# Fitting a minibinder to a leucine-rich surface on a Rothia DUF86 protein

The site on this target, a DUF86 domain-containing protein from Rothia, posed a familiar chemical problem. Its helices presented a long stretch of leucines and aromatic rings, interspersed with glutamates, histidines and loops. A binder had to cover the greasy parts without stripping water from polar groups and leaving them unpaired.

Target sequence: MKTPLPYLENALDSGHRLLGFLPPSYDEFMDSDLIQSAVCMRLHELGENLATIRRKFPEFYEMHHAPEWQYLIAMRHIISHGYR

Starting minibinder, 68 residues: NFVDAFTTPEEKALSPDEQLKVAAHNLKGILLTIKDAYKPAKEEAGLAGEITEVDRQQDALRAEYDAD

Computed backbone of the complex, before any changes:
């Protein structure tokens, strides 16, 4: 069955995993290469799954996306290259 | 970094620890929009009556977001 469901599920899973990696303090976040790498990878996965929905299910995407989805798609590569 | 990407210019005036919390809050809001799209995706796939783990998680995420 070709549906956007598995991509929505994957995006949600990546977002929840990201939130679970966040430490309570900014200094701990900034001082941990491990946390930074894990967060960056989850953001990349999140954006990639939304980009797949936009590519494979364009009518669904147009009907249901929030404006922030386009931001997540655009930034998925910027984070890995060290850009803001 | 994640904090810079998920804070507005106004939010960047907050302390660093507060900015981290706000960035997390803003991501939760985006995840809620993705969960809002999940219900019509189930309907289009013919699964409207099926309760999934994603459905159960939506209530928890909304509660976390509202508590922030």

Every structure and outcome here was predicted, and none was measured. A script chose the substitutions, and each variant was built on and compared with the best design so far, called the parent.

## 1. Phe6Glu/Thr33Phe

As far as predicted binding went, Phe6Glu/Thr33Phe was detrimental. Phe6, in binder helix 1, had rested against target Leu43, Leu72 and Met75, whereas the glutamate lay against target Ile73 and His77. In binder helix 3, Thr33 had touched target Ala66 and hydrogen-bonded to Trp69; phenylalanine lost that bond and met target His64 and Glu68. Either the charge near a greasy patch or the missing hydroxyl could have been responsible, and neither substitution was kept.

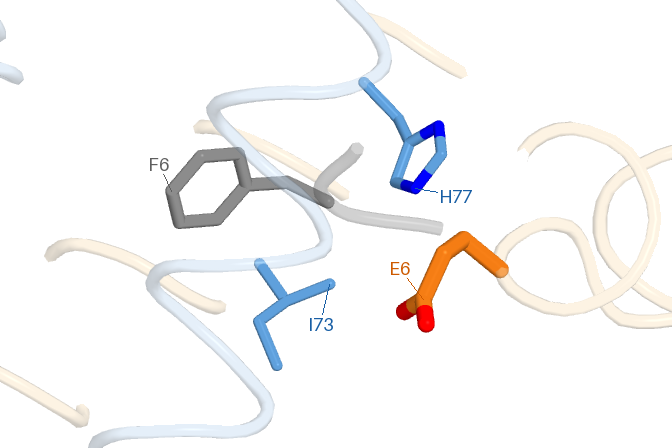
Phe6Glu near target Ile73 and His77, with the old binder laid onto the new pose, the old side chain gray, the new one orange and target residues blue. Only one of the repeated predictions is pictured each time, with dashes for its possible hydrogen bonds; the discussion ignores those that don't recur across predictions.

## 2. Ala45Tyr

With Ala45Tyr in this binder, predicted binding went up. The alanine, late in helix 3, had reached only target Thr3. Tyrosine kept that contact and extended to target Pro4 and Phe57. Proline and phenylalanine both offer good surfaces for an aromatic ring, which probably explained the gain. This variant became the parent.

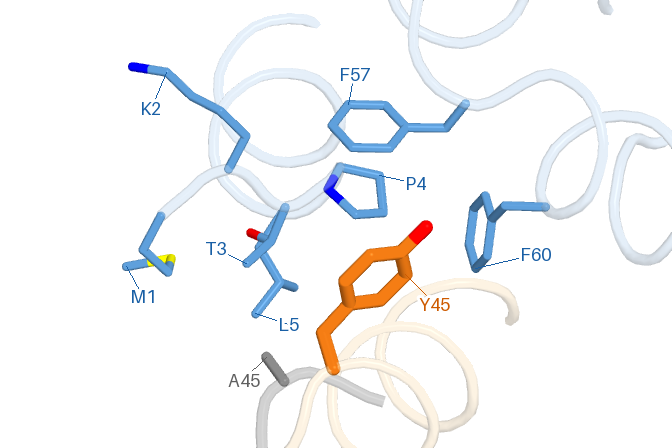
Ala45Tyr with target Met1 through Leu5, Phe57 and Phe60.

## 3. Ile34Glu

Checked in silico, Ile34Glu looked like a downgrade. Ile34, midway along binder helix 3, had nestled among target Leu8, Leu50 and Trp69. Glutamate occupied much the same spot, exchanging target Leu8 for Leu12. The likely cost was taking a carboxylate out of water and surrounding it with largely nonpolar side chains. Isoleucine stayed.

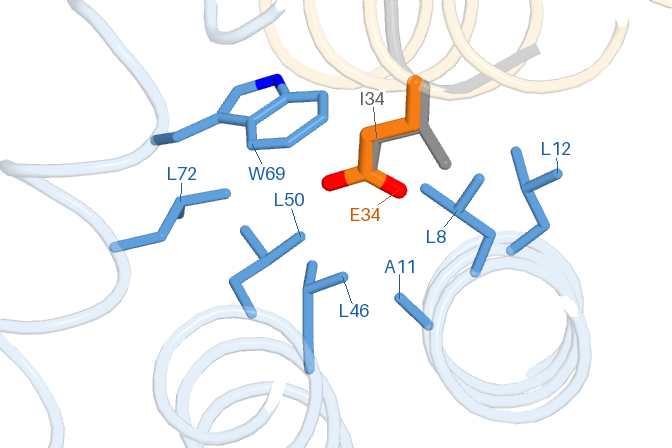
Ile34Glu among target residues including Leu8, Leu12, Leu50 and Trp69.

## 4. Ala24Leu

Ala24Leu yielded a binder expected to grip the target less firmly than the parent. The alanine in helix 3 had only grazed target Leu19 and Leu22. Leucine made fuller contact with Leu22, but binder Asp17 lost touch with target Ser25. The extra bulk may have nudged the helix out of position, although the contacts gave no clear explanation. The variant was dropped.

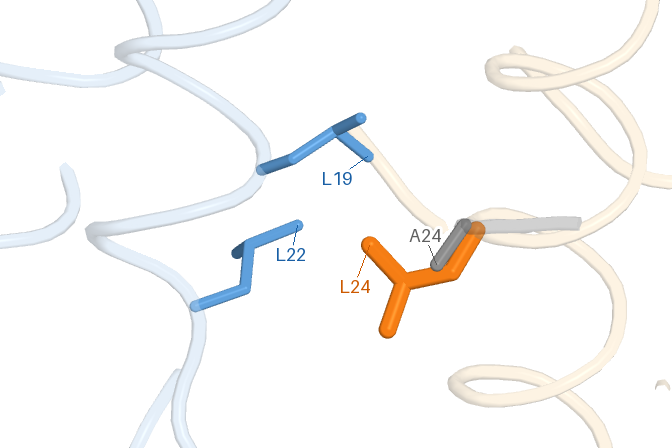
Ala24Leu beside target Leu19 and Leu22.

## 5. Asp17Lys

The thing to know about Asp17Lys was that it weakened the modelled interaction. Asp17, early in binder helix 3, had leaned on target Ser25 and hydrogen-bonded to the backbone of target Tyr26. Lysine merely brushed Tyr26. A short carboxylate can accept a hydrogen bond from a backbone NH, which lysine's ammonium group cannot, so the lost bond was the probable cause. The parent kept its aspartate.

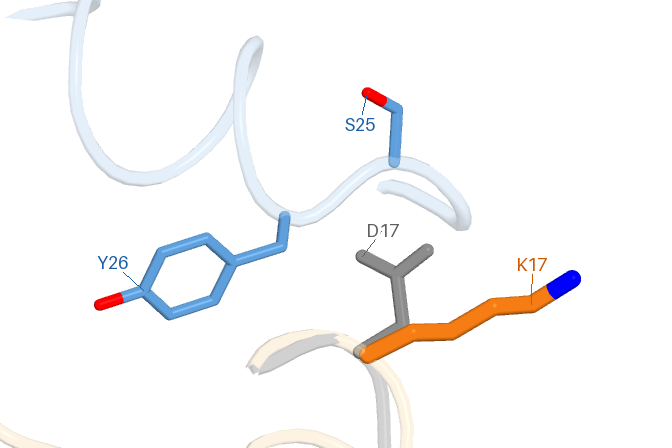
Asp17Lys next to target Ser25 and Tyr26.

## 6. Tyr45Leu

The verdict on Tyr45Leu was a binder predicted to be looser than the parent. Leucine still touched target Thr3 and picked up Leu5, but gave up Pro4 and Phe57. Since tyrosine had now outperformed both alanine and leucine, its reach and flat ring seemed to matter more than greasiness alone. Binder Tyr45 was retained.

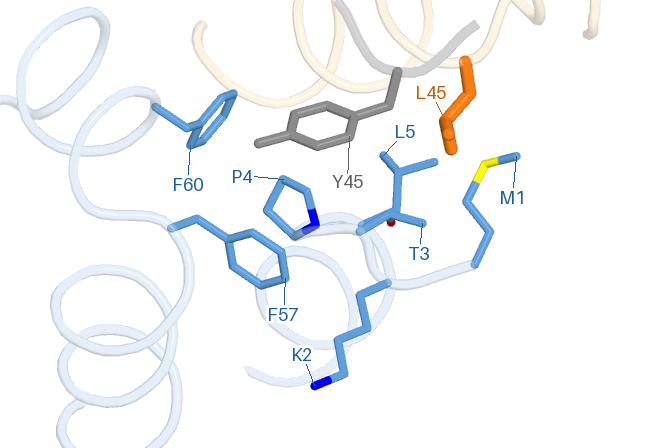
Tyr45Leu with target residues including Thr3, Pro4, Leu5 and Phe57.

## 7. Pro16Met

For computed binding, Pro16Met was neutral. Proline, near the start of binder helix 3, had sat against target Tyr26, and methionine did likewise. The longer, more flexible side chain found no additional partner, so either residue apparently gave that ring enough nonpolar surface. The parent was unchanged.

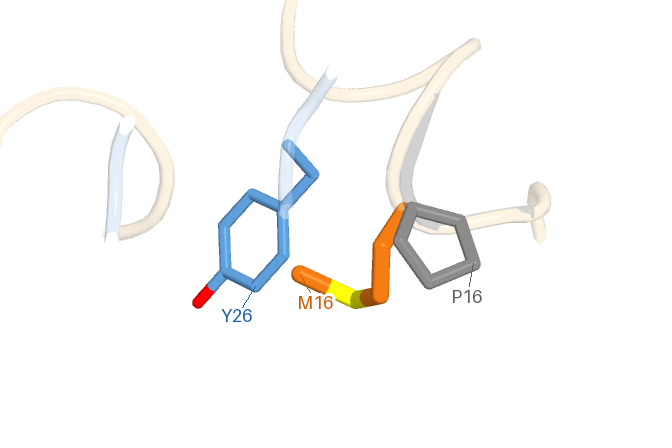
Pro16Met beside target Tyr26.

## 8. Tyr38Gln

When Tyr38Gln was made, predicted binding rose. The tyrosine in binder helix 3 had contacted target Leu5, Leu8, Glu9 and Leu12, with hydrogen bonds to the backbone of Leu8 and Glu9. Glutamine kept the leucine contacts but lost those bonds, so the local changes did not explain the gain.

Elsewhere, binder Ala5, Leu31 and Ile34 picked up target Met75, His16 and Ala11, respectively. Perhaps a slimmer side chain that still had some reach let the binder settle better. This variant became the parent, carrying Tyr45 and Gln38.

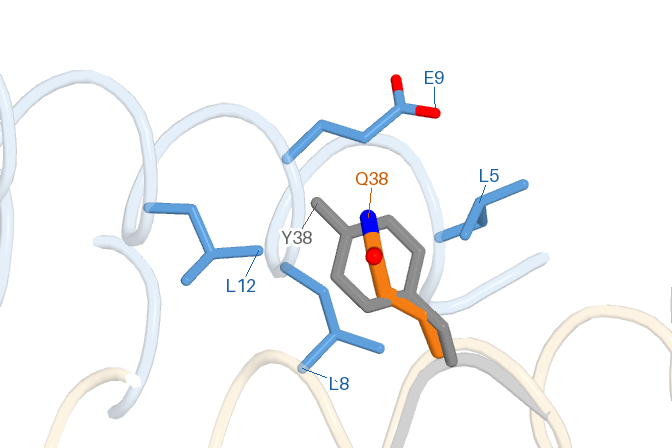
Tyr38Gln with target Leu5, Leu8, Glu9 and Leu12.

## 9. Ala24Ser

In silico, Ala24Ser looked like a wash. Like alanine, serine only skimmed target Leu19 and Leu22, and its hydroxyl found no hydrogen-bond partner on the target. Together with the leucine result, this suggested that small size mattered more than polarity at binder position 24. The variant was not adopted.

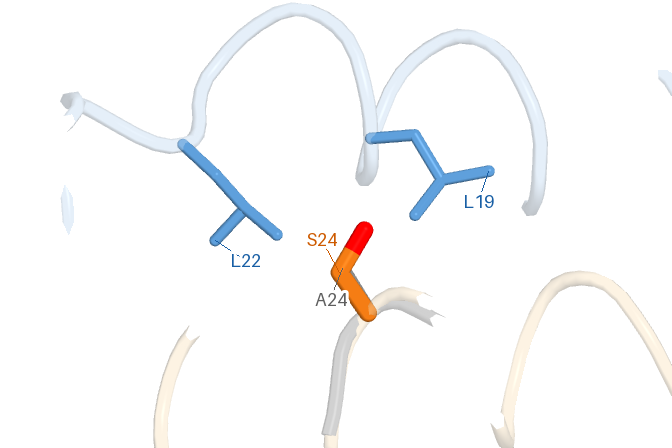
Ala24Ser near target Leu19 and Leu22.

## 10. Gln38Val/Ala41Leu

Gln38Val/Ala41Leu gave a binder predicted to hold the target less firmly than the parent. Valine retained target Leu8 but lost Leu5 and Leu12. One turn along binder helix 3, Ala41 had fitted against target Leu5 and Phe60, and leucine added Pro4 to these. Valine's short, branched shape or crowding by leucine could each have hurt, but the pair did not separate them. Both were discarded.

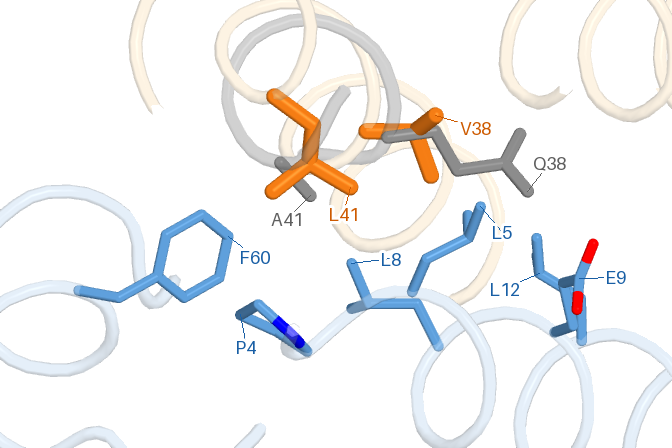
Gln38Val/Ala41Leu with target Pro4, Leu5, Leu8, Glu9, Leu12 and Phe60.

## 11. Gln38Asn/Pro40Val

The main point about Gln38Asn/Pro40Val was that it weakened the predicted interaction. Asparagine, a methylene shorter than glutamine, kept target Leu8 and Leu12 but no longer reached Leu5. Valine touched target His64 just as the proline in helix 3 had, while binder Ile34 and Ala37 both lost target Leu8. Shorter reach or altered helix geometry might have been responsible, and the parent stood.

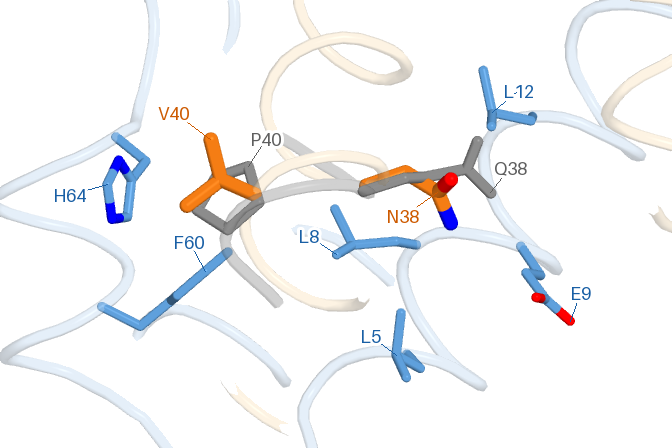
Gln38Asn/Pro40Val with target residues including Leu5, Leu8, Leu12 and His64.

## 12. Phe2Met/Lys42Ile

Phe2Met/Lys42Ile came out on par with the parent in predicted affinity. Phe2, in binder helix 1, had spanned target Leu18, Leu22, Phe29 and Val39, while methionine reached only Val39. In helix 3, isoleucine preserved the lysine's contact with target Leu5. The ring may have mattered less than its contacts implied, or the substitutions may have offset each other. Neither was carried forward.

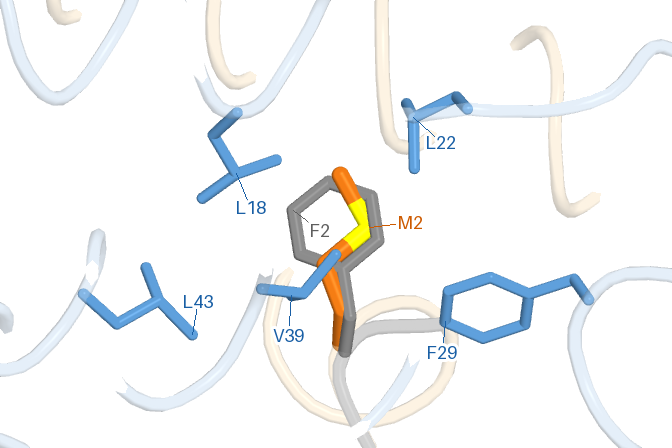
Phe2Met with target Leu18, Leu22, Phe29, Val39 and Leu43.

## 13. Phe6Met/Lys35Glu

As far as modelled binding went, Phe6Met/Lys35Glu was neutral. Methionine lost the phenylalanine's contact with target Leu43 and made only glancing contact with Leu72 and Met75. At position 35 in binder helix 3, glutamate lay against target Leu12 as lysine had, plausibly through the methylenes that both possess. Barring compensation, neither the ring nor the positive charge seemed essential. The parent remained.

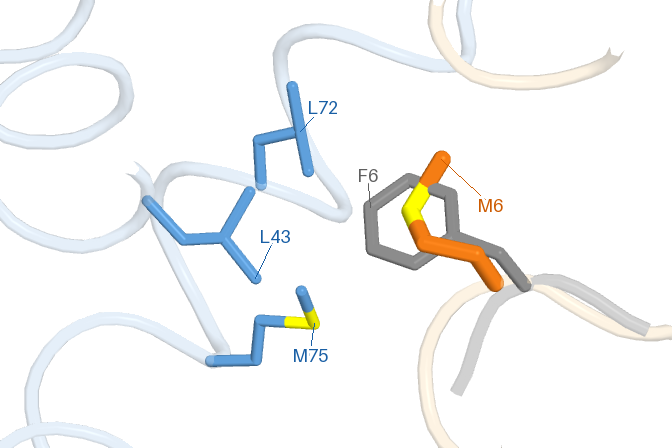
Phe6Met near target Leu43, Leu72 and Met75.

## 14. Asn26Lys

With Asn26Lys in place, predicted binding stayed put. Although this position lay on binder helix 3, neither side chain made a persistent contact with the target. The added charge presumably stayed in water, and the substitution was not kept.

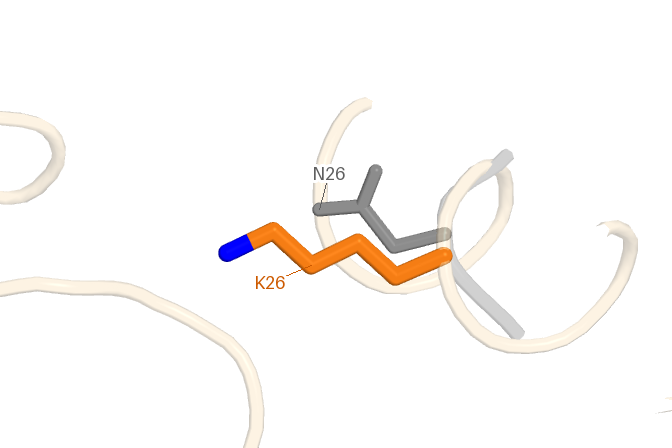
Asn26Lys, with no target residue close enough to be drawn.

## 15. Phe6Leu

Checked computationally, Phe6Leu looked like an even trade. Leucine only brushed target Leu43, where the ring had covered Leu43, Leu72 and Met75. This single substitution supported the idea that binder position 6 tolerated smaller nonpolar residues, though it did not settle whether glutamate had caused the earlier loss. The binder kept Phe6.

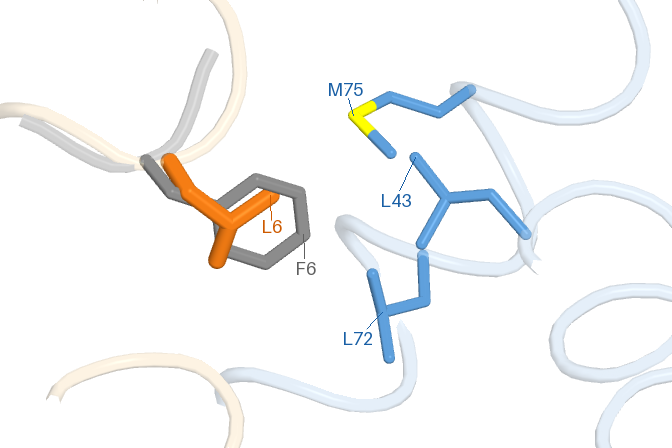
Phe6Leu near target Leu43, Leu72 and Met75.

## 16. Ala41Trp

Ala41Trp produced a binder expected to grip the target far less firmly than the parent. Alanine's methyl group had tucked against target Leu5 and Phe60, whereas tryptophan left Phe60 and lay along Thr3, Pro4 and Leu5. Binder Ile34 and Ala37 lost target Ala11 and Leu8, respectively, and binder Glu44 lost a hydrogen bond to target His64. The indole probably did not fit and displaced the helix, consistent with the loss in the Ala41Leu-containing variant. Alanine stayed.

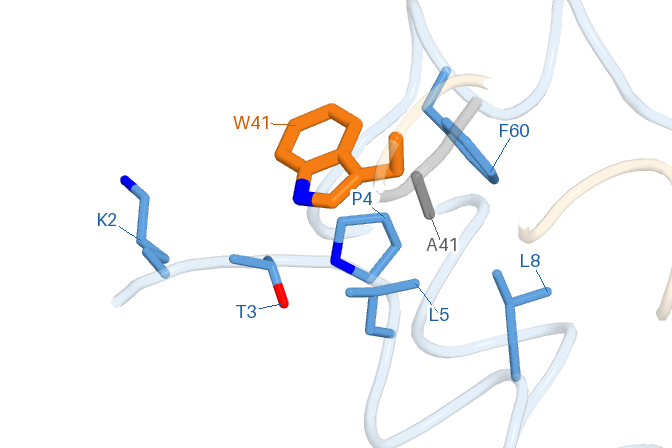
Ala41Trp with target Lys2 through Leu5, Leu8 and Phe60.

## 17. Ala24Ser/Lys35Tyr

The thing to know about Ala24Ser/Lys35Tyr was that it strengthened the predicted interaction. Serine again only grazed target Leu19 and Leu22. Tyrosine kept the lysine's contact with target Leu12 and added a hydrogen bond to target His16, which binder Leu61 now touched too.

Because Ala24Ser alone had been neutral on the same parent, tyrosine was the likely source of the gain. Its ring could cover the leucine while its hydroxyl reached the histidine, a combination neither lysine nor glutamate had achieved. Both substitutions were kept.

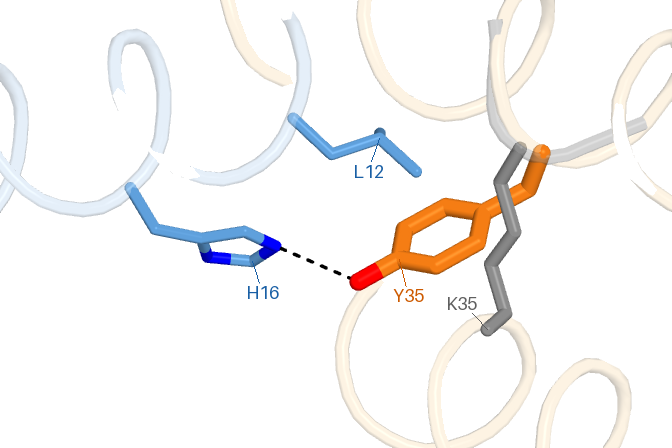
Lys35Tyr with target Leu12 and His16.

## What this target wanted from a binder

The best design overall was Ala24Ser/Lys35Tyr/Tyr38Gln/Ala45Tyr. It was predicted to be far better than the start, with a confidently modelled interface.

Final sequence: NFVDAFTTPEEKALSPDEQLKVASHNLKGILLTIYDAQKPAKEEYGLAGEITEVDRQQDALRAEYDAD

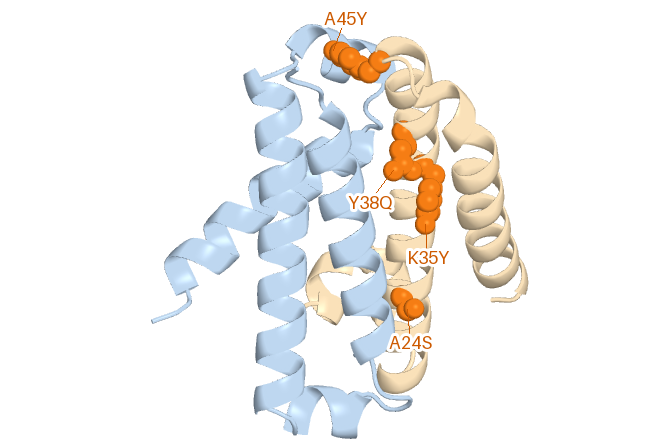
The whole final complex, with the target pale blue, the binder pale orange and the side chains that differ from the start as orange spheres.

The predictions favored an interface carried mainly by binder helix 3. At its center they preferred nonpolar Ile34 against target Trp69. Binder Leu27, Ile30, Leu31 and Ala37 also lined the interface, but were never varied. Toward the ends, they favored binder Asp17 bonding to the backbone of target Tyr26, and aromatic Tyr45 against target Thr3 and Pro4.

Where target leucines bordered polar groups, side chains of mixed character did best. In the final model, binder Tyr35 bridged target Leu12 and His16, while binder Gln38 had traded its leucine contacts for a hydrogen bond to target Glu9. Binder positions 2, 6 and 16 accepted the nonpolar alternatives tried, and position 26 accepted lysine.

The predictions argued against bulk at binder position 24 and especially 41, against a buried charge at 34, and against lysine at 17. Glutamate at 6, phenylalanine at 33, shorter residues at 38 and valine at 40 were suspect, but only from paired substitutions. Overall, the models favored small residues where the binder seemed short of room, and tyrosines where a ring could reach a new partner.